The target is an S-adenosyl methyltransferase from Frankiaceae.

Target sequence: MLSLVSVLHFVEGDEPYAIVRRLLERLAPGSHLVLSHGTADLDPGAQLIVDSYRQRGLACQFRTRDEVTRLFDGLTLLEPGVQVIHRWRPDGTADGLTDAEVPGYSGVARR

Starting minibinder sequence: SLSVSIYISVDADDKTLDIEIEESEDGSASVEVEIDYDPKTGEVIVSLKITLNLDGEKIVLKLSMLFDLNKKSLPYAEISIN

Computed backbone of the complex, before any changes:
Amino acid sequence: MLSLVSVLHFVEGDEPYAIVRRLLERLAPGSHLVLSHGTADLDPGAQLIVDSYRQRGLACQFRTRDEVTRLFDGLTLLEPGVQVIHRWRPDGTADGLTDAEVPGYSGVARR
Amino acid sequence: SLSVSIYISVDADDKTLDIEIEESEDGSASVEVEIDYDPKTGEVIVSLKITLNLDGEKIVLKLSMLFDLNKKSLPYAEISIN
């Protein structure tokens, strides 16, 4: 099994696709890939986190559902596929909002 | 099997950064950590160099994570291969 949880959004560009491919090539057929990845699809305010990183010269890139799904190209994606994970605790009151965690996507696939 | 697990969190009550690193003992995975703290802002940059040695091929991941000791920050990173 290869597990990459909350790590690939610290790598910009197309490098994450190459990283996943190279690591999977070292595993036996039938091995699983598990990953999670930050996104701004559900909360556009999440882009402020990316902006803070880049303002400091640090690499960060949140990716769309389609971009995250491409990390599983060539694999058998297990049901229910790429899904939203809640690292975010929405509060129904505007004046009672607490610190929010970054929303993300997760998925499981088999080689 | 190759295994590396990295967990980083901020304890806002104690103003501390908790870092837990588990590496495989056979030397197939290693992690180097650099920590930069700015006391003016309370910001911490954790820079990781993760080296995976897979049958003579090296894969190097360089990650930087920004934490604020005064508020919640981006969560931990985890890599495991079994």

Nothing here has been measured: all structures and all effects on binding are computed predictions.

## Methionine at position 54

How would Leu54Met in the binder change its interaction with the target? It likely wouldn't, the prediction says. In strand 4, Leu54 rests against the target's Arg26. The longer, more flexible methionine keeps that contact and also reaches the target's Leu23, but an added contact need not mean a better design. The starting sequence remains the incumbent, the best design so far and the parent of the next variant.

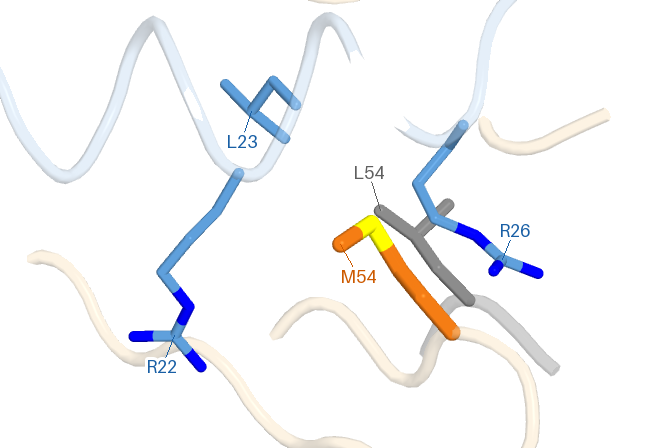
Leu54Met beside target Arg22, Leu23 and Arg26, with the old side chain gray, the new one orange and the target's residues blue. Here and below, any dashes link polar atoms that lie close in one sampled model; the description keeps to bonds found in a majority of the models.

## A shorter acid

Does Glu57Asp confer improved recognition of the target? No; predicted recognition is essentially unaffected. Glu57, in binder strand 5, forms salt bridges with the target's Arg22 and Arg26 and also lies against Arg26. Aspartate, one carbon shorter, gives up the packing but keeps both bridges, which suggests that either length can deliver the charge. The incumbent keeps its glutamate.

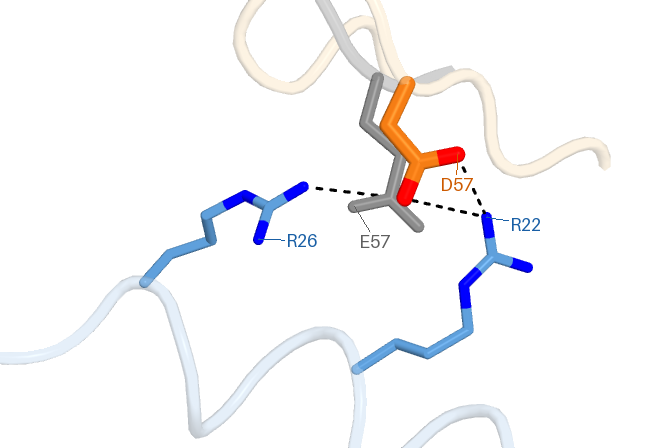
Glu57Asp with the target's Arg22 and Arg26.

## A charge at position 59

What does Ile59Glu do to the binder's affinity? Nothing meaningful; computed affinity holds steady. This strand 5 isoleucine sits against Arg22 and Leu23 of a target helix. Glutamate still touches Leu23 and forms a salt bridge with Arg22, but it also approaches the target's negatively charged Glu15. Attraction and repulsion may roughly cancel. Ile59 stays.

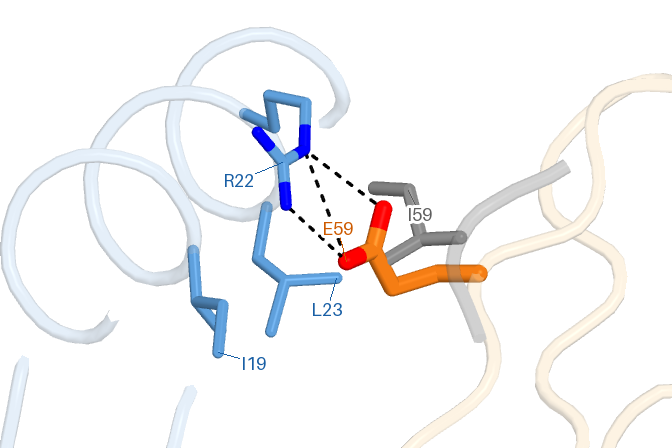
Ile59Glu among target residues Ile19, Arg22 and Leu23.

## The N-terminus and strand 6

Does Leu2Pro/Ala77Ile/Ile81Leu help or hurt? It helps predicted binding, and this variant becomes the incumbent. In binder strand 6, Ala77 only grazes the target, whereas isoleucine settles against the target's Val7. Leu81 keeps the old contact with the target's Leu2 and adds its Leu23 and Leu27. The pose shifts, and binder Tyr76 and Glu78 come to rest on target Val5. Binder loop position 2 has no lasting contact before or after. Fuller hydrophobic packing is a plausible cause, though no single substitution can take the credit.

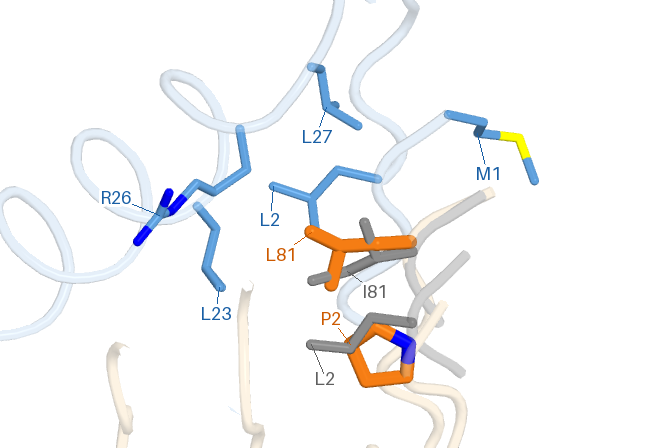
Ile81Leu and Leu2Pro with target Met1, Leu2, Leu23, Arg26 and Leu27.

## The hydroxyl at position 76

Would you rate Tyr76Phe as positive, negative or null for affinity? Null, most likely, going by the prediction. Either ring at this strand 6 position leans on the target's Val5, so the tyrosine hydroxyl appears to contribute little in this pose. The incumbent is unchanged.

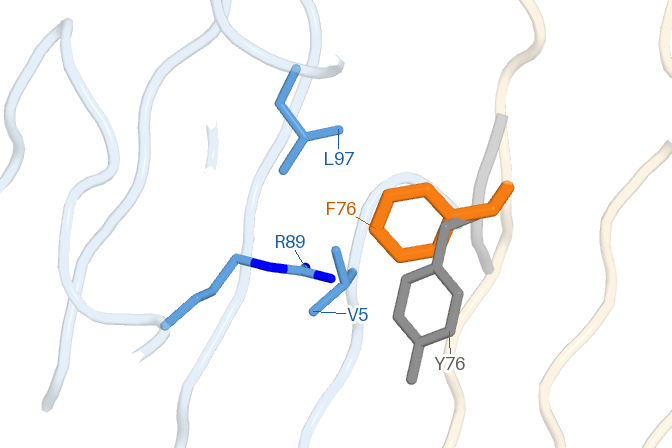
Tyr76Phe with the target's Val5, Arg89 and Leu97.

## Tyrosine at position 66

Could you tell me whether Leu66Tyr tends to improve or spoil binding? It is predicted to spoil it badly. Leu66, in binder strand 5, nestles against Ser52, Tyr53 and Arg56 of a target helix, with a backbone hydrogen bond to Tyr53. Tyrosine keeps most of this and even adds a hydrogen bond to Arg56, but loses Ser52. Perhaps the rigid ring fits less well than a branched chain, although the contacts hardly explain so large a drop. Leu66 is retained.

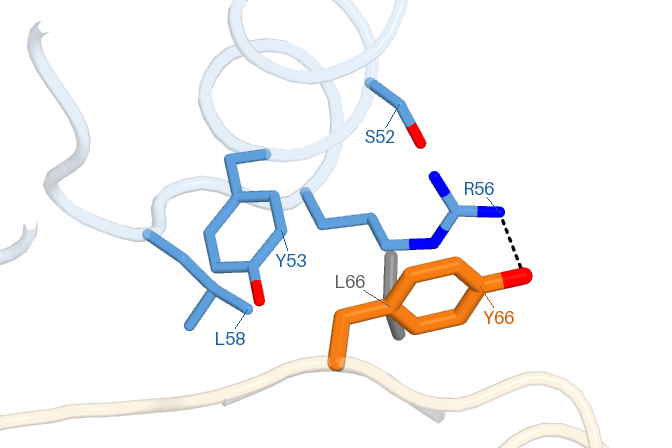
Leu66Tyr beside target Ser52, Tyr53, Arg56 and Leu58.

## Two rings and an arginine

How would Leu61Tyr/Leu66Phe/Ile79Arg change the interaction? It would be expected to weaken it greatly. In the incumbent, strand 5 places Leu61 on the target's Ile19 and Leu66 on the helix around its Tyr53, while Ile79 in strand 6 covers the target's Leu4 and Val7. The variant cannot be placed reliably, so its contacts are unknown. Burying a charge among hydrocarbons could be costly, as could crowding by the rings, but these causes cannot be separated. None of the three is kept.

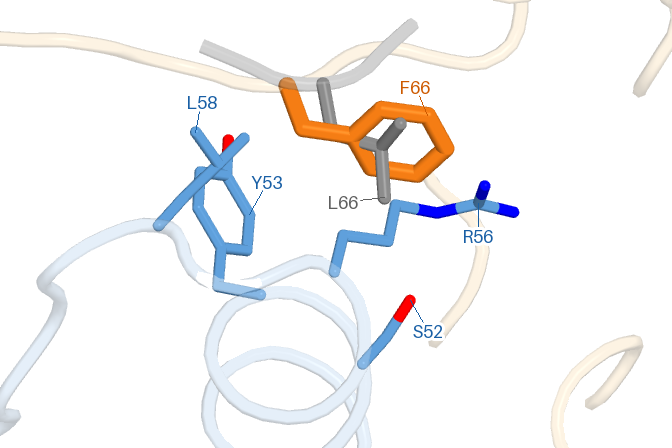
Leu66Phe with target residues Ser52, Tyr53, Arg56 and Leu58.

## A longer acid

Does Asp55Glu improve recognition of the target? No; modelled recognition stays about the same. This binder loop residue only brushes the target's Arg26, and lengthening it by a carbon creates no firm contact. Opposite charges can be neighbors without forming a salt bridge. The incumbent keeps Asp55.

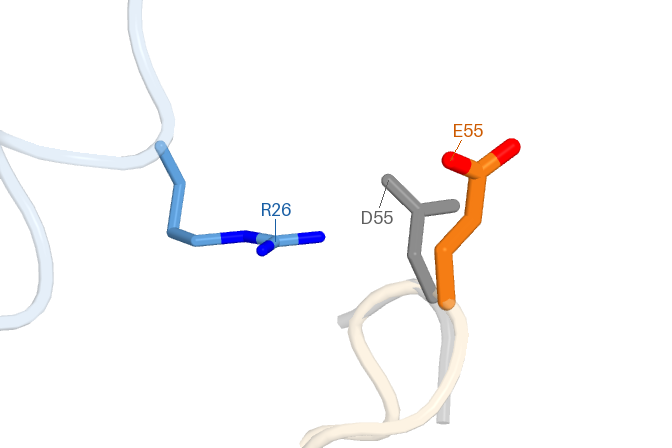
Asp55Glu near the target's Arg26.

## Substitutions across three strands

What does Leu52Phe/Glu57Leu/Leu81Val do to affinity? It lowers the predicted affinity, so the incumbent stands. Phe52 in binder strand 4 meets the target's Leu23 more fully than leucine does. However, Leu57, while touching target Arg26, cannot form the salt bridges to Arg22 and Arg26. The shorter Val81 keeps the target's Leu27 but lets go of its Leu2 and Leu23, and binder Leu61 parts from target Ile19. Lost charge pairing and thinner packing may both contribute.

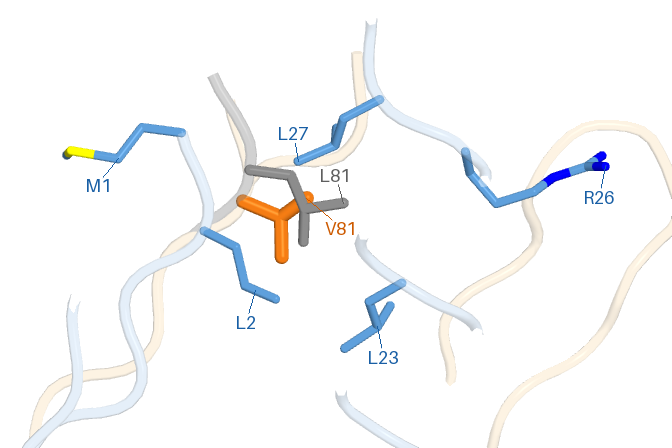
Leu81Val with target Met1, Leu2, Leu23, Arg26 and Leu27.

## A charge at position 74

Does Leu74Glu help or hurt? It helps, as computed, and Glu74 joins the incumbent. The strand 6 leucine has no stable target contact at this stage, and glutamate merely skims the target's Ala100. The other differences lie elsewhere: binder Ser1 hydrogen-bonds to the backbone of target Ala28, Pro2 meets target Arg26, and Ile77 reaches target Phe10, while Leu63 leaves target Val7. The benefit may therefore be indirect, with a polar residue in place of an idle hydrophobic one subtly altering the fit.

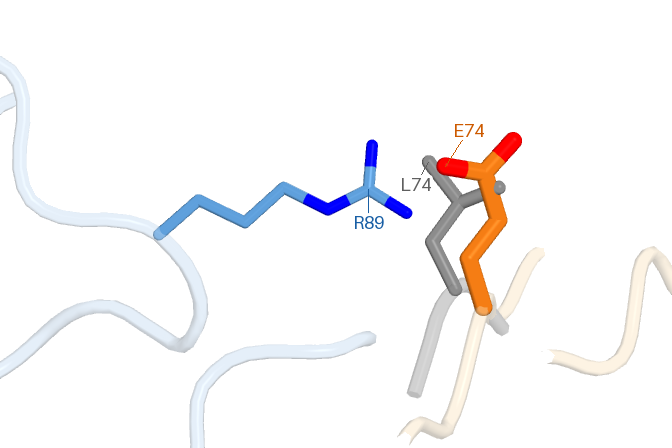
Leu74Glu with the target's Arg89.

## Proline in a strand

Is Ile77Pro positive, negative or null for affinity? Most likely null, in the computed complex. Ile77 touches the target's Ser6, Val7 and Phe10; proline, generally a poor strand residue, holds none of them. The pose shifts, and binder Ser1, Pro2 and Tyr76 lose their contacts too. In exchange, binder Ser3 and Val4 hydrogen-bond to the backbone of target Met1, which may compensate. The incumbent keeps Ile77.

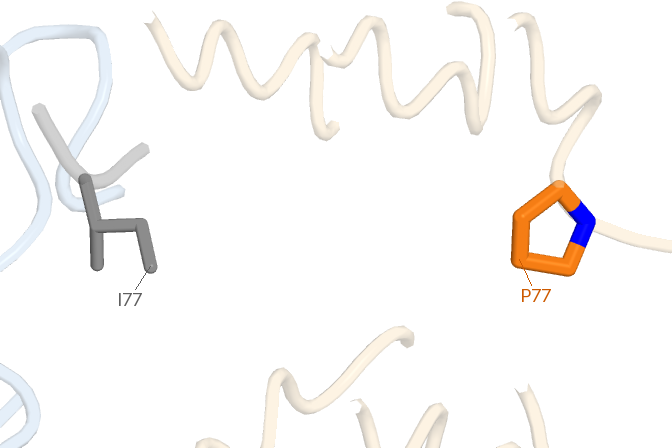
Ile77Pro, with the old binder laid onto the new pose and no target residue close enough to draw.

## A pair of phenylalanines

Would you say Leu52Phe/Leu66Phe tends to improve or spoil binding? It tends to spoil it, by prediction, and is not adopted. Binder position 52 goes from grazing target Leu23 to having no persistent contact. Phe66 keeps the target's Tyr53 and Arg56 but, like tyrosine, loses Ser52. Binder Ser1, Pro2 and Ser64 also come away from target Ala28, Arg26 and Leu58, respectively. This fits the idea that position 66 disfavors rings, though Phe52 may share the blame.

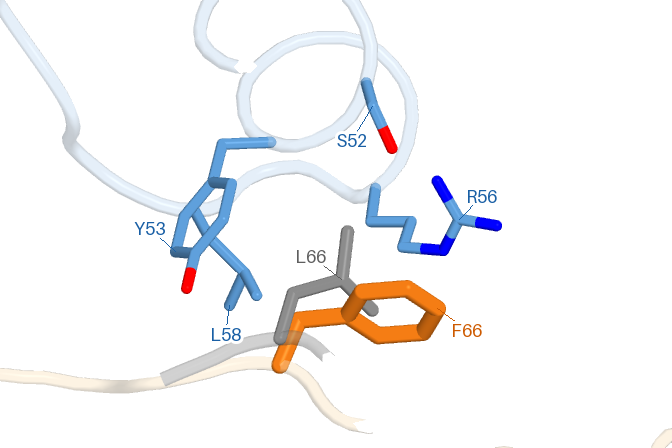
Leu66Phe beside the target's Ser52, Tyr53, Arg56 and Leu58.

## Positions 15 and 75

How would Lys15Gly/Pro75Glu change the interaction? It is predicted to strengthen it, and both substitutions enter the incumbent. Neither position, in binder strands 2 and 6, is in sustained touch with the target before or after, so the contacts do not explain the gain. The pair makes the binder more negative and frees its backbone, but a role for either effect is conjecture.

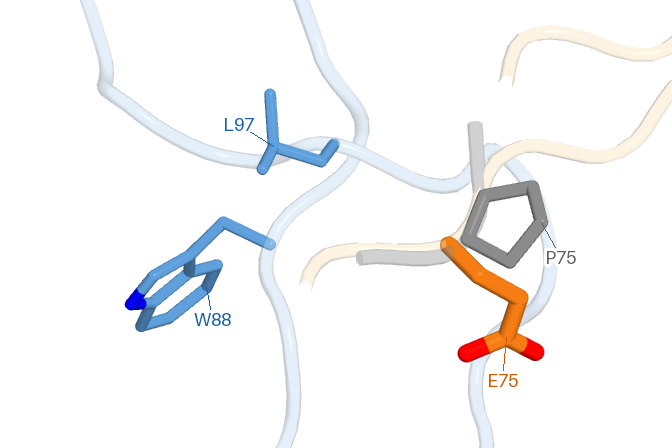
Pro75Glu with target Trp88 and Leu97.

## Positions 9, 29 and 65

Does Ser9Thr/Ala29Val/Met65Leu confer better recognition? No; computed recognition is much as before. Binder positions 9 and 29, in strands 1 and 3, do not engage the target with either side chain. In strand 5, leucine takes over methionine's contact with the target's Phe10, apparently an even trade between hydrophobic groups of similar size. The incumbent stays.

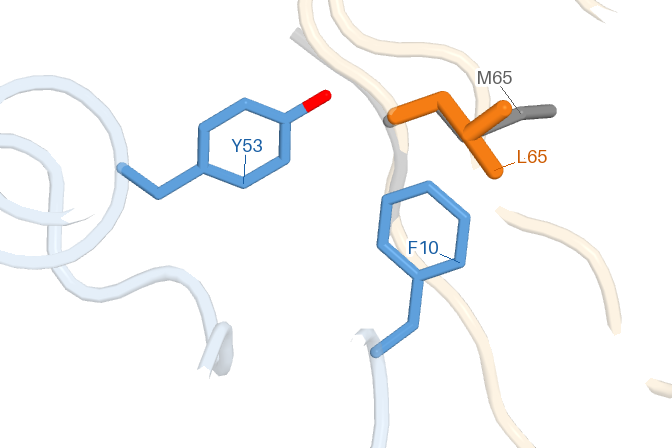
Met65Leu with the target's Phe10 and Tyr53.

## Aspartate and tryptophan

What does Ile59Asp/Glu74Trp do to affinity? It lowers the expected affinity sharply, and no trustworthy bound arrangement emerges. In the incumbent, Ile59 lies on the target's Arg22 and Leu23, while Glu74 has no regular partner. Since glutamate is tolerated at 59 in the starting design, charge alone seems an unlikely explanation. Aspartate may be too short or may unsettle the strand, and tryptophan may undo the benefit of Glu74. Both substitutions are dropped.

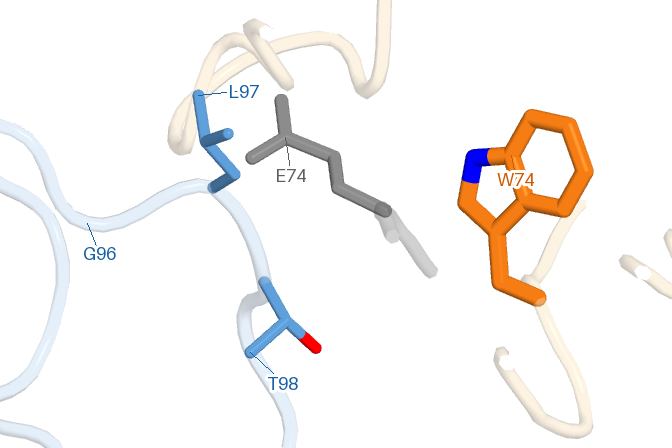
Glu74Trp, with the variant laid onto the earlier design's pose, and target Gly96, Leu97 and Thr98.

## Positions 24 and 42

Does Ser24Asp/Gly42Asn help or hurt? Neither, according to the prediction. These binder residues, in a loop and in strand 4, make no lasting target contact in either form. Binder Leu81 picks up a contact with target Arg26 to no evident advantage, and the incumbent is unchanged.

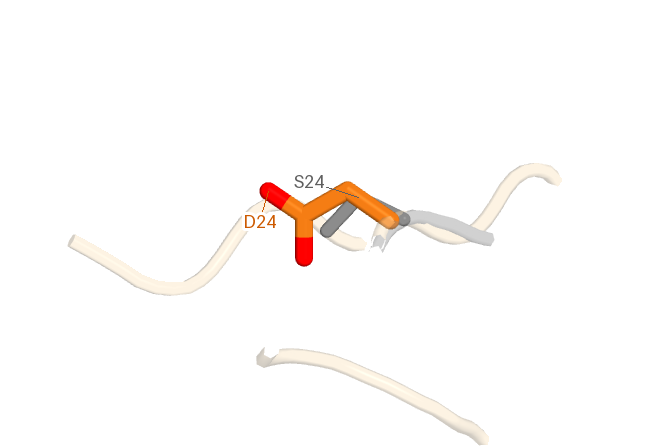
Ser24Asp, with no target residue near enough to draw.

## Positions 9 and 65

How would you rate Ser9Thr/Met65Leu for affinity: positive, negative or null? Null is the prediction. Binder position 9 remains without a target partner, and Leu65 rests on target Phe10 as methionine does. Binder Leu63 regains target Val7, and Glu74 adds a backbone hydrogen bond to target Arg87, yet the incumbent holds. The pair is neutral with or without Ala29Val, so that substitution is probably not masking a gain.

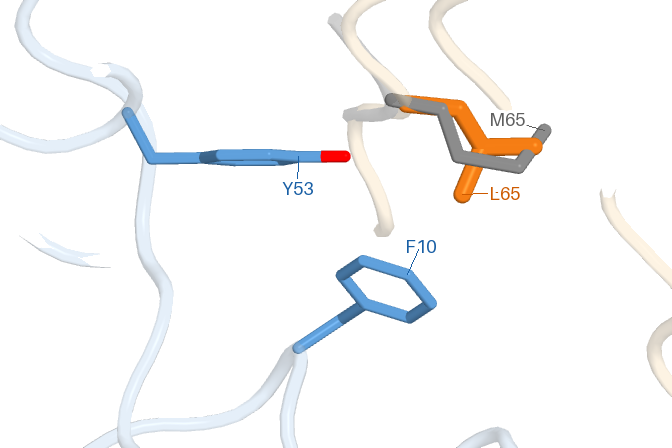
Met65Leu beside target Phe10 and Tyr53.

## What the target wants

The best design carries Leu2Pro/Lys15Gly/Leu74Glu/Pro75Glu/Ala77Ile/Ile81Leu. It is predicted to bind far better than the start, and its interface is modelled with confidence.

Final sequence: SPSVSIYISVDADDGTLDIEIEESEDGSASVEVEIDYDPKTGEVIVSLKITLNLDGEKIVLKLSMLFDLNKKSEEYIEISLN

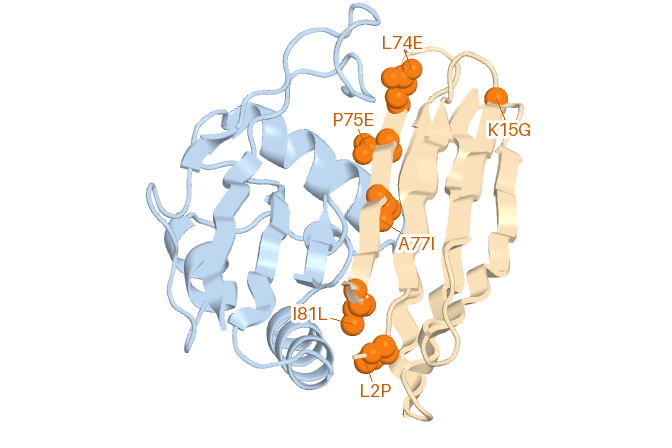
The final complex, with the target pale blue, the binder pale orange and the side chains that differ from the start as orange spheres.

So what do the predictions favor? They favor a binder that pairs with the target's N-terminal strand, the backbones of binder Glu78, Ser80 and Asn82 bonding to target Val5, Ser3 and Met1. Aliphatic side chains fill in alongside: Ile77 on target Val7 and Phe10, Ile79 on target Leu4 and Val7, and Leu81 among target Leu2, Leu23 and Leu27. Of these, Ile77 can be spared when the pose adjusts.

In binder strand 5, they favor a hydrophobic row at 59, 61, 63 and 65, facing the target's Leu23, Ile19 and Phe10. At one end, an acid at 57 pairs with target Arg22 and Arg26; at the other, leucine at 66 fits against target Ser52, Tyr53 and Arg56. At the margin, glutamate is preferred to leucine at binder position 74, and Gly15 with Glu75 is favored for unclear reasons.

Conservative substitutions at binder positions 54, 55, 57, 65 and 76 are predicted to matter little, as is glutamate at 59. The clearest thing to avoid is an aromatic ring at 66. The predictions also caution against arginine at 79, aspartate at 59, tryptophan at 74, valine at 81 and removing the acid at 57, though each of those appears only alongside other substitutions.